# Side chains at the interface of a LolA minibinder

The target is the outer membrane lipoprotein carrier protein LolA from Vagococcus.

Target sequence: MKEIFWKNLEDGAVESAELVKFSQFLLSYSSIIETDSTTYTLMVYFTHQGVVREFEIKENEELIFIGRKNRDWWINSDSLSNSQNIDFIDISLTPFTNTLPILFMKNNKIKKEAFPMLFIDVANHKFKIVQQQYTLMGDEVLYENLNSNYSNTLTIDQDNLTLDYPNVFTRLKKESAEN

Starting binder: NNSRVSKKKLDRVLFSFILQYLVMFYLDNGGDKDKTAKQILAKYSDLKLPESMVFDGLDKAEAYIKENPDATEWQVADQVLAMSFEDFLAFMNQ

Here is the predicted structure of the unmutated complex.
Amino acid sequence: MKEIFWKNLEDGAVESAELVKFSQFLLSYSSIIETDSTTYTLMVYFTHQGVVREFEIKENEELIFIGRKNRDWWINSDSLSNSQNIDFIDISLTPFTNTLPILFMKNNKIKKEAFPMLFIDVANHKFKIVQQQYTLMGDEVLYENLNSNYSNTLTIDQDNLTLDYPNVFTRLKKESAEN
Amino acid sequence: NNSRVSKKKLDRVLFSFILQYLVMFYLDNGGDKDKTAKQILAKYSDLKLPESMVFDGLDKAEAYIKENPDATEWQVADQVLAMSFEDFLAFMNQ
């Protein structure tokens, strides 16, 4: 089990996350994100290759998203047609989900690749497919949103978890997150 | 160590994942339960699942699909999960 803490630099929200390897096949990410007015609970179940199989998002104890993938994505009560090639999600509240394509790329010795991503806009209760490109440069990763031409360079730790996402998220030490 | 996710929740997720593949292979194999059981046992060989548990899951999936021909693969898997989860937990806790 690994504990991770992040701060959202835009709104000051604090994330407390746990990462658990619970079988040879699956890992769990679970987190609590607290803003001034809202508590979010996130759950993501994924493979060692970063491929997502299930996620849940609660807003103040109310389940607002449940996603599952066997072939196509099934989100809440709706099947998302032609989504079998979408392996990764991007949850707007956390830098955690950036780790997913990085794991895939490192396990497959890929330095640069574009991916269709299931982007979850939690605040607006919406999702969409976006094209994102990742370029691995040691402990730095260039992230590009190909739909909007936004880019940023992240730093990652030895477990490929975000340390600094300039102007968006920063990693906290445990003592700072708890005080 | 006190994880906020219980072992029971994690076992449910693992079993759900196994059952989704079980239903997918069953349908892709045209309902061939022997072929499907071999695939599941090979895919999850390190869990050492009893063959009887795999065939029981296949029998339940087959019965539900017959009665519910419009059910999606995950709906079938969720129904088998609901029927069999206590047996899976007993296996995982030995």
């Amino acid at each position: 089990m690994k504990e991770i803490f992040w701060k959202n630099l835009e709104d000051g929200a604090v994330e407390s996350a746990e990462l658990v390897k619970f079988s040879q096949f699956l890992l769990s990410y679970s987190s609590i994100i607290e803003t001034d007015s809202t508590t979010y609970t996130l759950m993501v179940y994924f493979t060692h290759q970063g491929v997502v199989r299930e996620f849940e998002i609660k807003e103040n104890e109310e389940l607002i998203f449940i996603g599952r993938k066997n072939r196509d994505w099934w989100i809440n009560s709706d099947s998302l047609s032609n989504s079998q090639n979408i392996d990764f999600i991007d949850i707007s509240l956390t830098p955690f989900t950036n780790t997913l394509p990085i794991l895939f790329m490192k396990n497959n010795k890929i330095k640069k690749e574009a991916f269709p991503m299931l982007f979850i806009d939690v605040a607006n209760h919406k999702f969409k497919i976006v094209q994102q490109q990742y370029t691995l440069m040691g402990d730095e990763v260039l992230y590009e949103n190909l739909n909007s031409n936004y880019s940023n360079t992240l730093t990652i730790d030895q477990d490929n978890l975000t340390l600094d996402y300039p102007n968006v998220f920063t990693r906290l030490k445990k003592e700072s997150a708890e005080n | 160590n006190n994880s906020r996710v219980s072992k029971k929740k994690l076992d449910r997720v693992l079993f759900s994942f196994i059952l989704q593949y079980l239903v997918m292979f069953y349908l892709d194999n045209g309902g061939d339960k022997d072929k499907t059981a071999k695939q599941i046992l090979a895919k999850y060989s390190d869990l050492k699942l009893p063959e009887s548990m795999v065939f029981d899951g296949l029998d339940k999936a087959e019965a539900y699909i017959k009665e519910n021909p419009d059910a999606t693969e995950w709906q079938v898997a969720d129904q088998v999960l609901a029927m069999s989860f206590e047996d899976f937990l007993a296996f995982m806790n030995q």

All structures and binding outcomes described here were computed, and none was measured in an experiment.

## Helix 4 and the N-terminus

The first mutant made the substitutions N2K/W74D in the starting binder, which served as the reference. Binder N2 had only grazed target E18, while binder W74 had rested against the target's own W74. Predicted binding was much weaker, and no reliable complex emerged. Trading an aromatic ring for a short, charged side chain probably cost hydrophobic contact, though the substitutions were not separated.

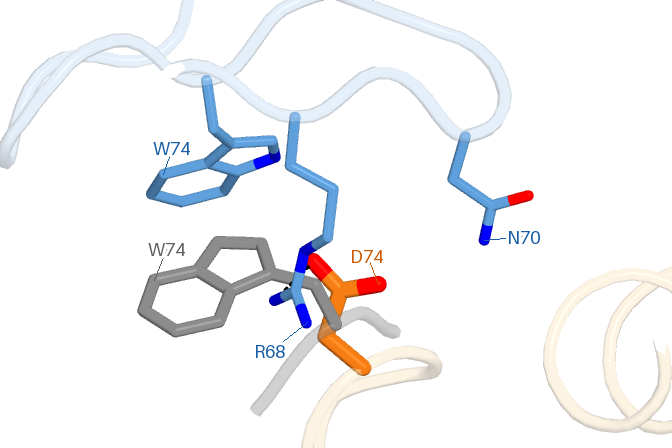
W74D near target R68, N70 and W74, with the old side chain in gray, the new one in orange and target residues in blue. Here and below, any dashes link polar atoms that lie close in one sampled model; some don't hold up in repeat predictions, and the text doesn't count them.

In N1G/D78E, binder N1 had lacked a steady partner, and D78 had formed a salt bridge with target R68. Predicted affinity was lower, and the binder's placement was uncertain. Glutamate kept the charge, so its extra length may have suited the bridge poorly, although N1G could have contributed.

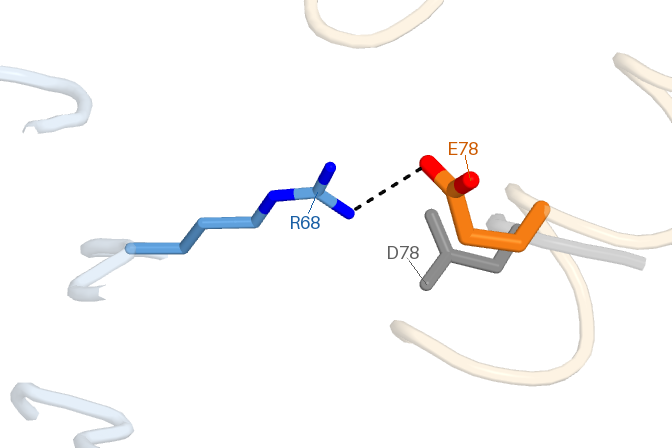
D78E beside target R68.

## Around target F25

Y44L changed a binder loop residue that had leaned on target F25. Predicted binding was much stronger, and this mutant became the reference. Leucine kept that contact, while binder V13 gained packing with target F22 and binder F17 with target F25. Binder D46 lost its hydrogen bond to target Q24. The smaller hydrophobic side chain may have let helix 1 settle against the target's phenylalanines.

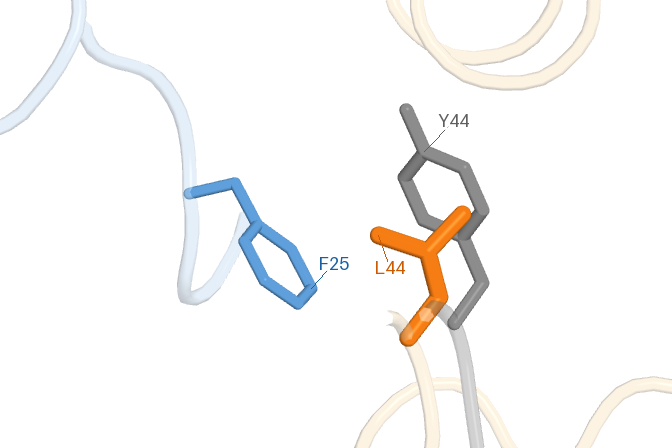
Y44L beside target F25.

L14F/E73Q altered binder L14, which had touched target S23, and E73, which had formed a salt bridge with target R71. The pair was expected to hurt greatly. The new ring met target F25, but Q73 had no steady partner, and binder R4, V13 and F17 lost packing with target S16, F22 and L26, respectively. Both the missing charge and added bulk in helix 1 were plausible causes.

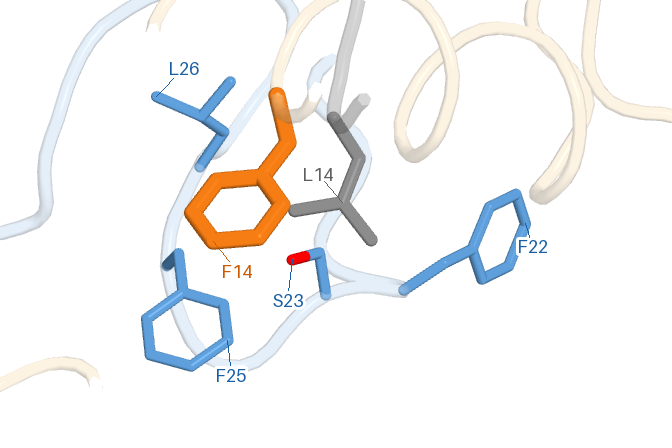
L14F among target F22, S23, F25 and L26.

## Around the target's N70 and R71 loop

S16R/M24R put arginines on helix 1, where binder S16 had brushed target E54 and M24 had lain against target R71. Predicted affinity was essentially unchanged, so the reference stood. Binder R16 formed a salt bridge with target E54, and R24 hydrogen-bonded to target N70. They also sat close to target R68 and R71, respectively, where repulsion may have cancelled the gains.

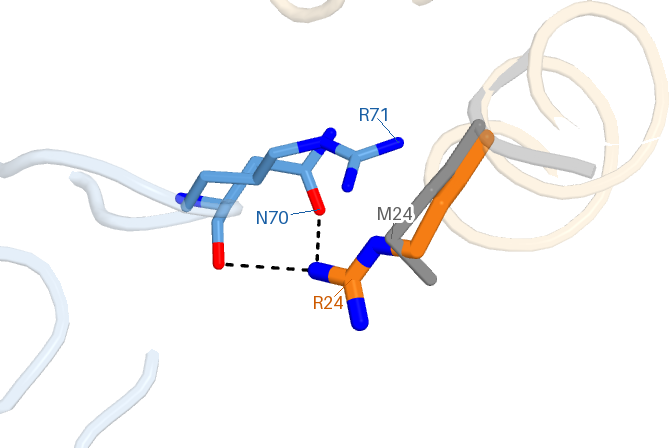
M24R near target N70 and R71.

T72I replaced a binder loop threonine that had contacted target W74. The result was far lower predicted affinity, with no dependable binding geometry. The original contact did not explain this, although the threonine's hydroxyl or smaller size may have helped shape the entry to helix 4.

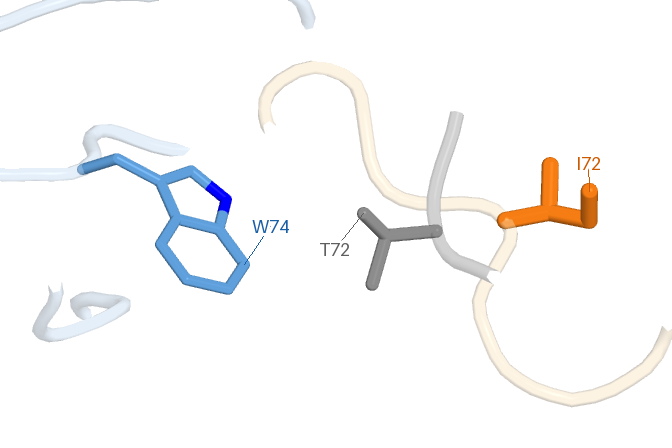
T72I beside target W74, with the mutant overlaid on the reference pose.

E73D shortened the binder acid that had packed against target R71 and paired with its charge. Predicted binding weakened sharply. Aspartate scarcely reached target N70 or R71, suggesting that the charge was useful only on a side chain long enough to deliver it.

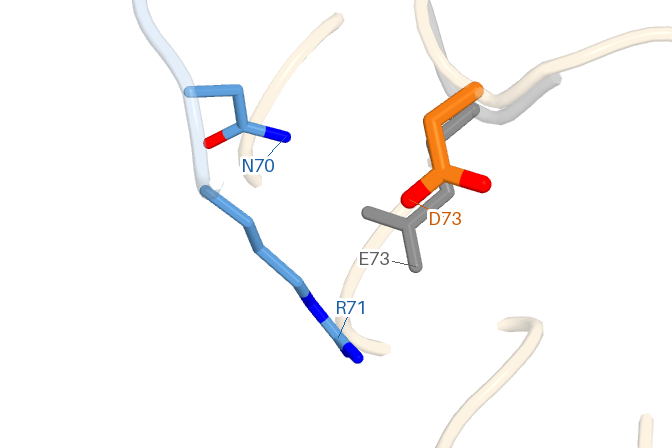
E73D near target N70 and R71.

## Helix 1 and the contacts flanking it

F17I removed a binder ring that had nestled against target F25, L26 and R53. This was expected to hurt considerably. Isoleucine retained the L26 and R53 contacts but lost F25, while binder Y21 gained packing with target R53. A shorter, branched side chain apparently could not span the same patch.

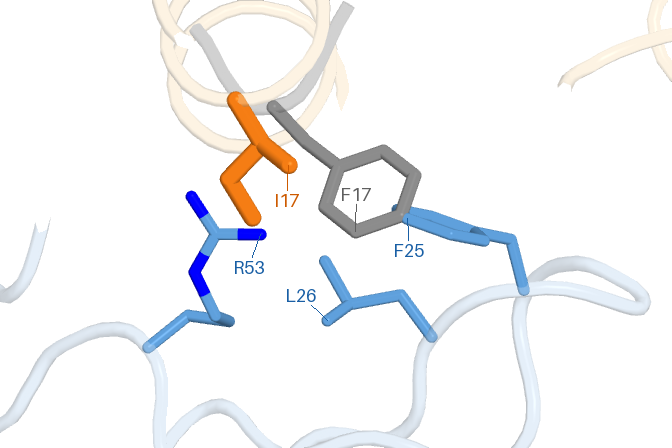
F17I among target F25, L26 and R53.

R4T/Q20Y changed separate sites. Binder R4 had hydrogen-bonded to target S16 and, through its backbone, to E18, while also packing against I32. Binder Q20 had hydrogen-bonded to target R53 and touched N70. Predicted affinity fell steeply, and the complex could not be modelled with confidence. Losing the arginine's reach along the strands or crowding position 20 could have been responsible.

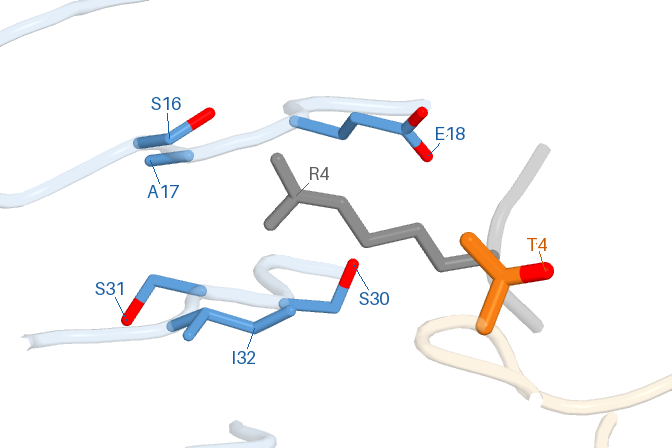
R4T overlaid on the reference pose, near target S16, E18, S31 and I32.

F17V/Q20R replaced both the binder ring at target F25, L26 and R53 and the glutamine bonded to R53. Much weaker binding was predicted, without a trustworthy pose. Valine probably covered too little surface, and the new arginine may have been repelled by target R53.

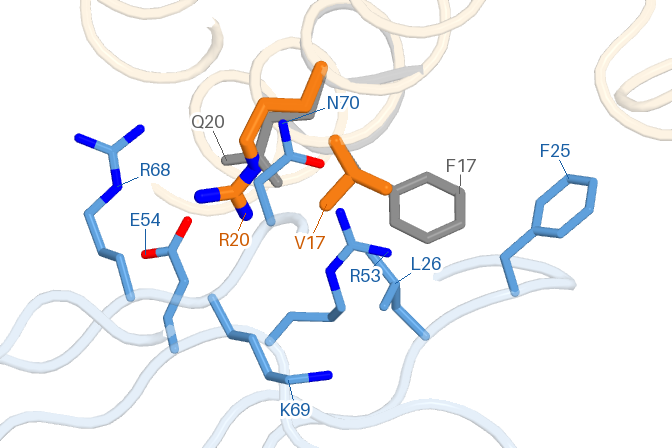
F17V/Q20R overlaid on the reference pose, near target F25, L26, R53 and N70.

In M24A/E73F, both original binder residues had packed against target R71, with E73 adding a salt bridge. Predicted affinity was far lower. No convincing arrangement was found, perhaps because the target arginine lost a nonpolar neighbour and a countercharge at once.

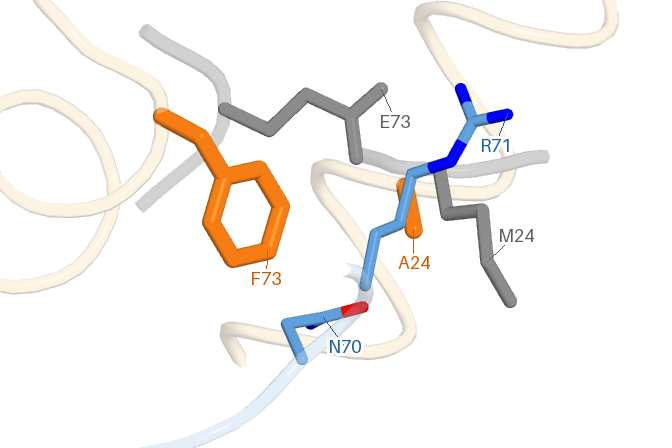
M24A/E73F near target N70 and R71.

F17L/D46Q exchanged the binder ring lying on target F25, L26 and R53, along with a loop aspartate touching target Q24 and F25. Together they were expected to hurt substantially. Binder Q46 kept the aspartate's contacts, but leucine, like isoleucine, missed target F25. This pointed to the lost ring without ruling out D46Q.

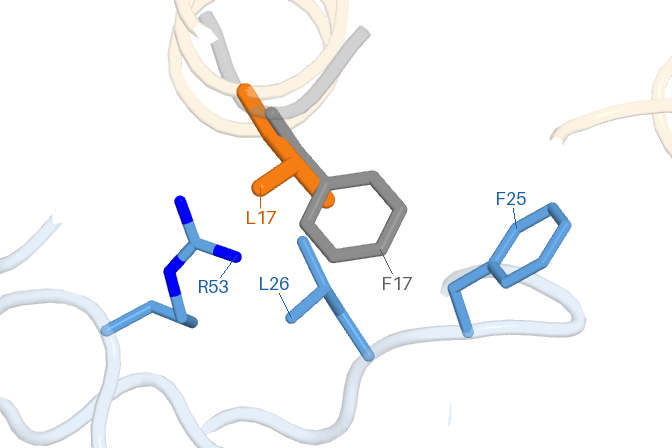
F17L among target F25, L26 and R53.

## Helix 4 and the binder loops

W74L replaced the binder tryptophan that lay against target R68 and W74 in the reference. Predicted binding was stronger, making Y44L/W74L the reference. Leucine kept both partners and added target N70, which binder Q20 ceased to pack against. A compact hydrophobic group seemed to fit better than the large ring, whereas the earlier aspartate had offered little nonpolar surface.

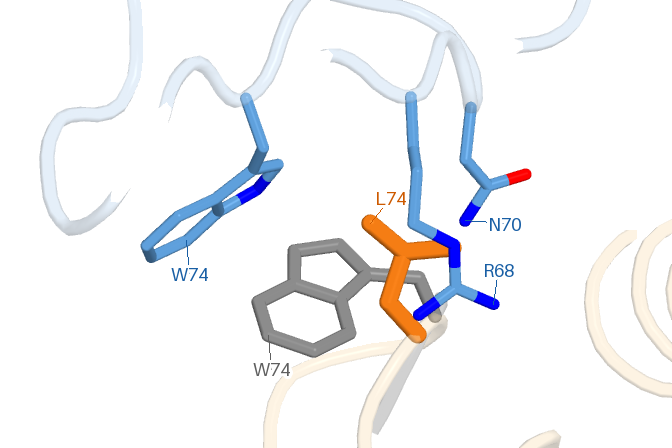
W74L near target R68, N70 and W74.

L44S/D78S put serines in place of the binder's leucine on target F25 and its aspartate paired with target R68. Predicted affinity was much lower. Binder S44 hardly met F25, and S78 had no lasting partner. Binder D46 and L47 also lost contact with target F25, and binder V13 with target F22. Loosened hydrophobic packing and the missing salt bridge could each have contributed.

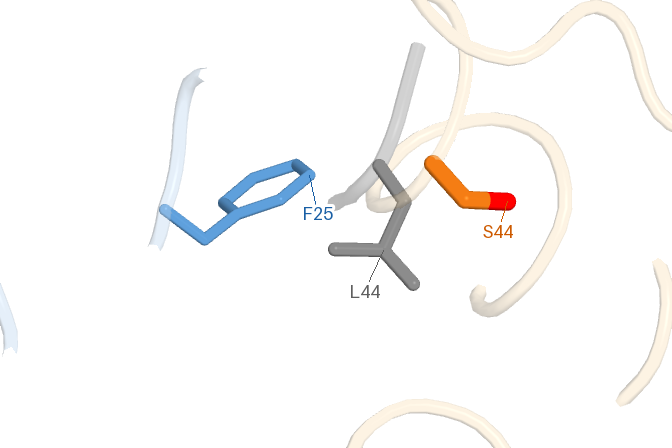
L44S beside target F25.

R4F replaced the binder arginine that had hydrogen-bonded to target S16 and touched I32. Predicted binding stayed about the same, and the reference was retained. Phenylalanine kept the backbone hydrogen bond to target E18 and spread over target S16 to E18 and S30 to I32, while binder D46 slipped off target F25. Broader packing may have made up for the lost side-chain hydrogen bonds.

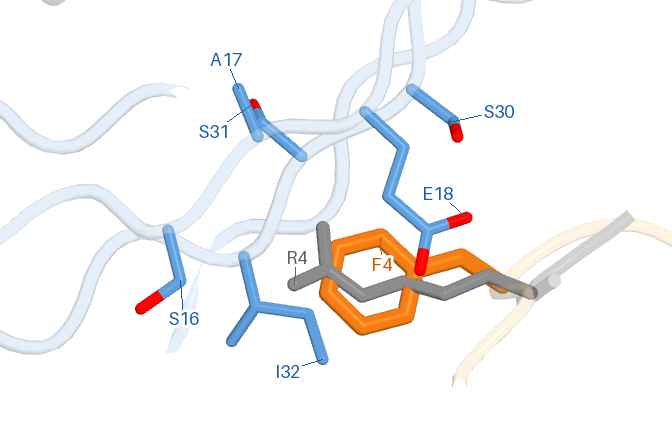
R4F among target S16, A17, E18, S30, S31 and I32.

## Target R71, R53 and F25

E73Q, now alone, neutralized the binder glutamate paired with target R71. Predicted binding was weaker. Glutamine only skimmed target N70, binder Q20 lost its hydrogen bond to target R53, and binder L74 lost contact with target R68. Taken with E73D, this suggested that position 73 needed both charge and length.

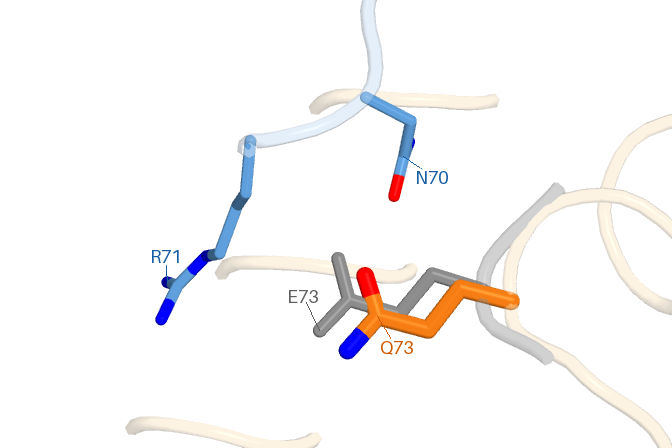
E73Q near target N70 and R71.

Y21D/L44Y changed binder Y21, in marginal contact with target R53, and restored tyrosine where L44 had rested on target F25. The combination was expected to help, and it became the reference. Binder D21 formed a salt bridge with target R53, and Y44 touched target Q24 and F25. Binder R4 gained target Y29 and S31, and binder V5 moved from target M43 to L27. Binder F17 lost target L26, and binder Q20 lost its bond to target R53. Since leucine had earlier been favored at position 44, the new salt bridge was the likelier benefit, but Y21D was never tested alone.

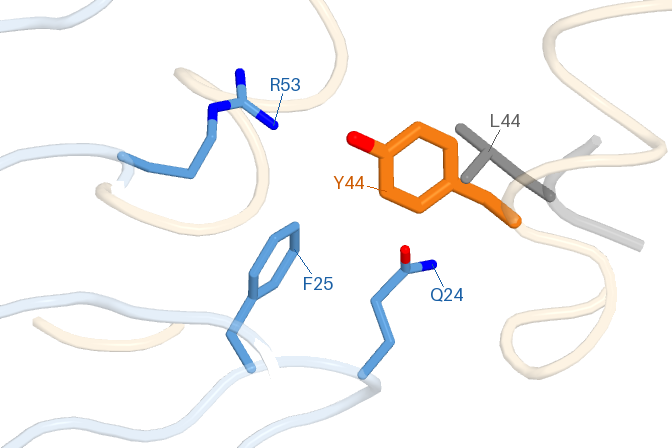
L44Y with target Q24, F25 and R53.

## The whole interface

The best design overall differed from the start by Y21D/W74L, and its predicted binding was much stronger, with a confidently modelled interface.

Final binder: NNSRVSKKKLDRVLFSFILQDLVMFYLDNGGDKDKTAKQILAKYSDLKLPESMVFDGLDKAEAYIKENPDATELQVADQVLAMSFEDFLAFMNQ

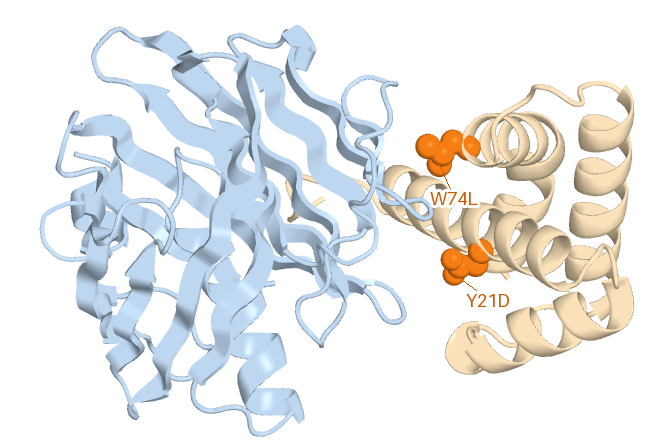
The final complex, with the target in pale blue, the binder in pale orange and side chains that differ from the start as orange spheres.

The predictions favored a binder that covered target F22 and F25 with hydrophobic side chains, supplied here by L10, V13, L14, F17 and position 44. Binder position 17 did best with its aromatic ring, position 44 accepted leucine or tyrosine (leucine led in the direct comparison), and position 74 preferred leucine. At binder position 4, arginine and phenylalanine served about equally against the target strands.

Around this packing, the predictions favored acids facing the target's arginines: binder E73 at R71 and, on evidence from paired substitutions, D78 at R68 and D21 at R53. They argued against shortening or neutralizing binder E73, replacing F17 with smaller aliphatic residues, and putting isoleucine at 72. Less directly, they also disfavored small polar or charged side chains at binder positions 44 and 74.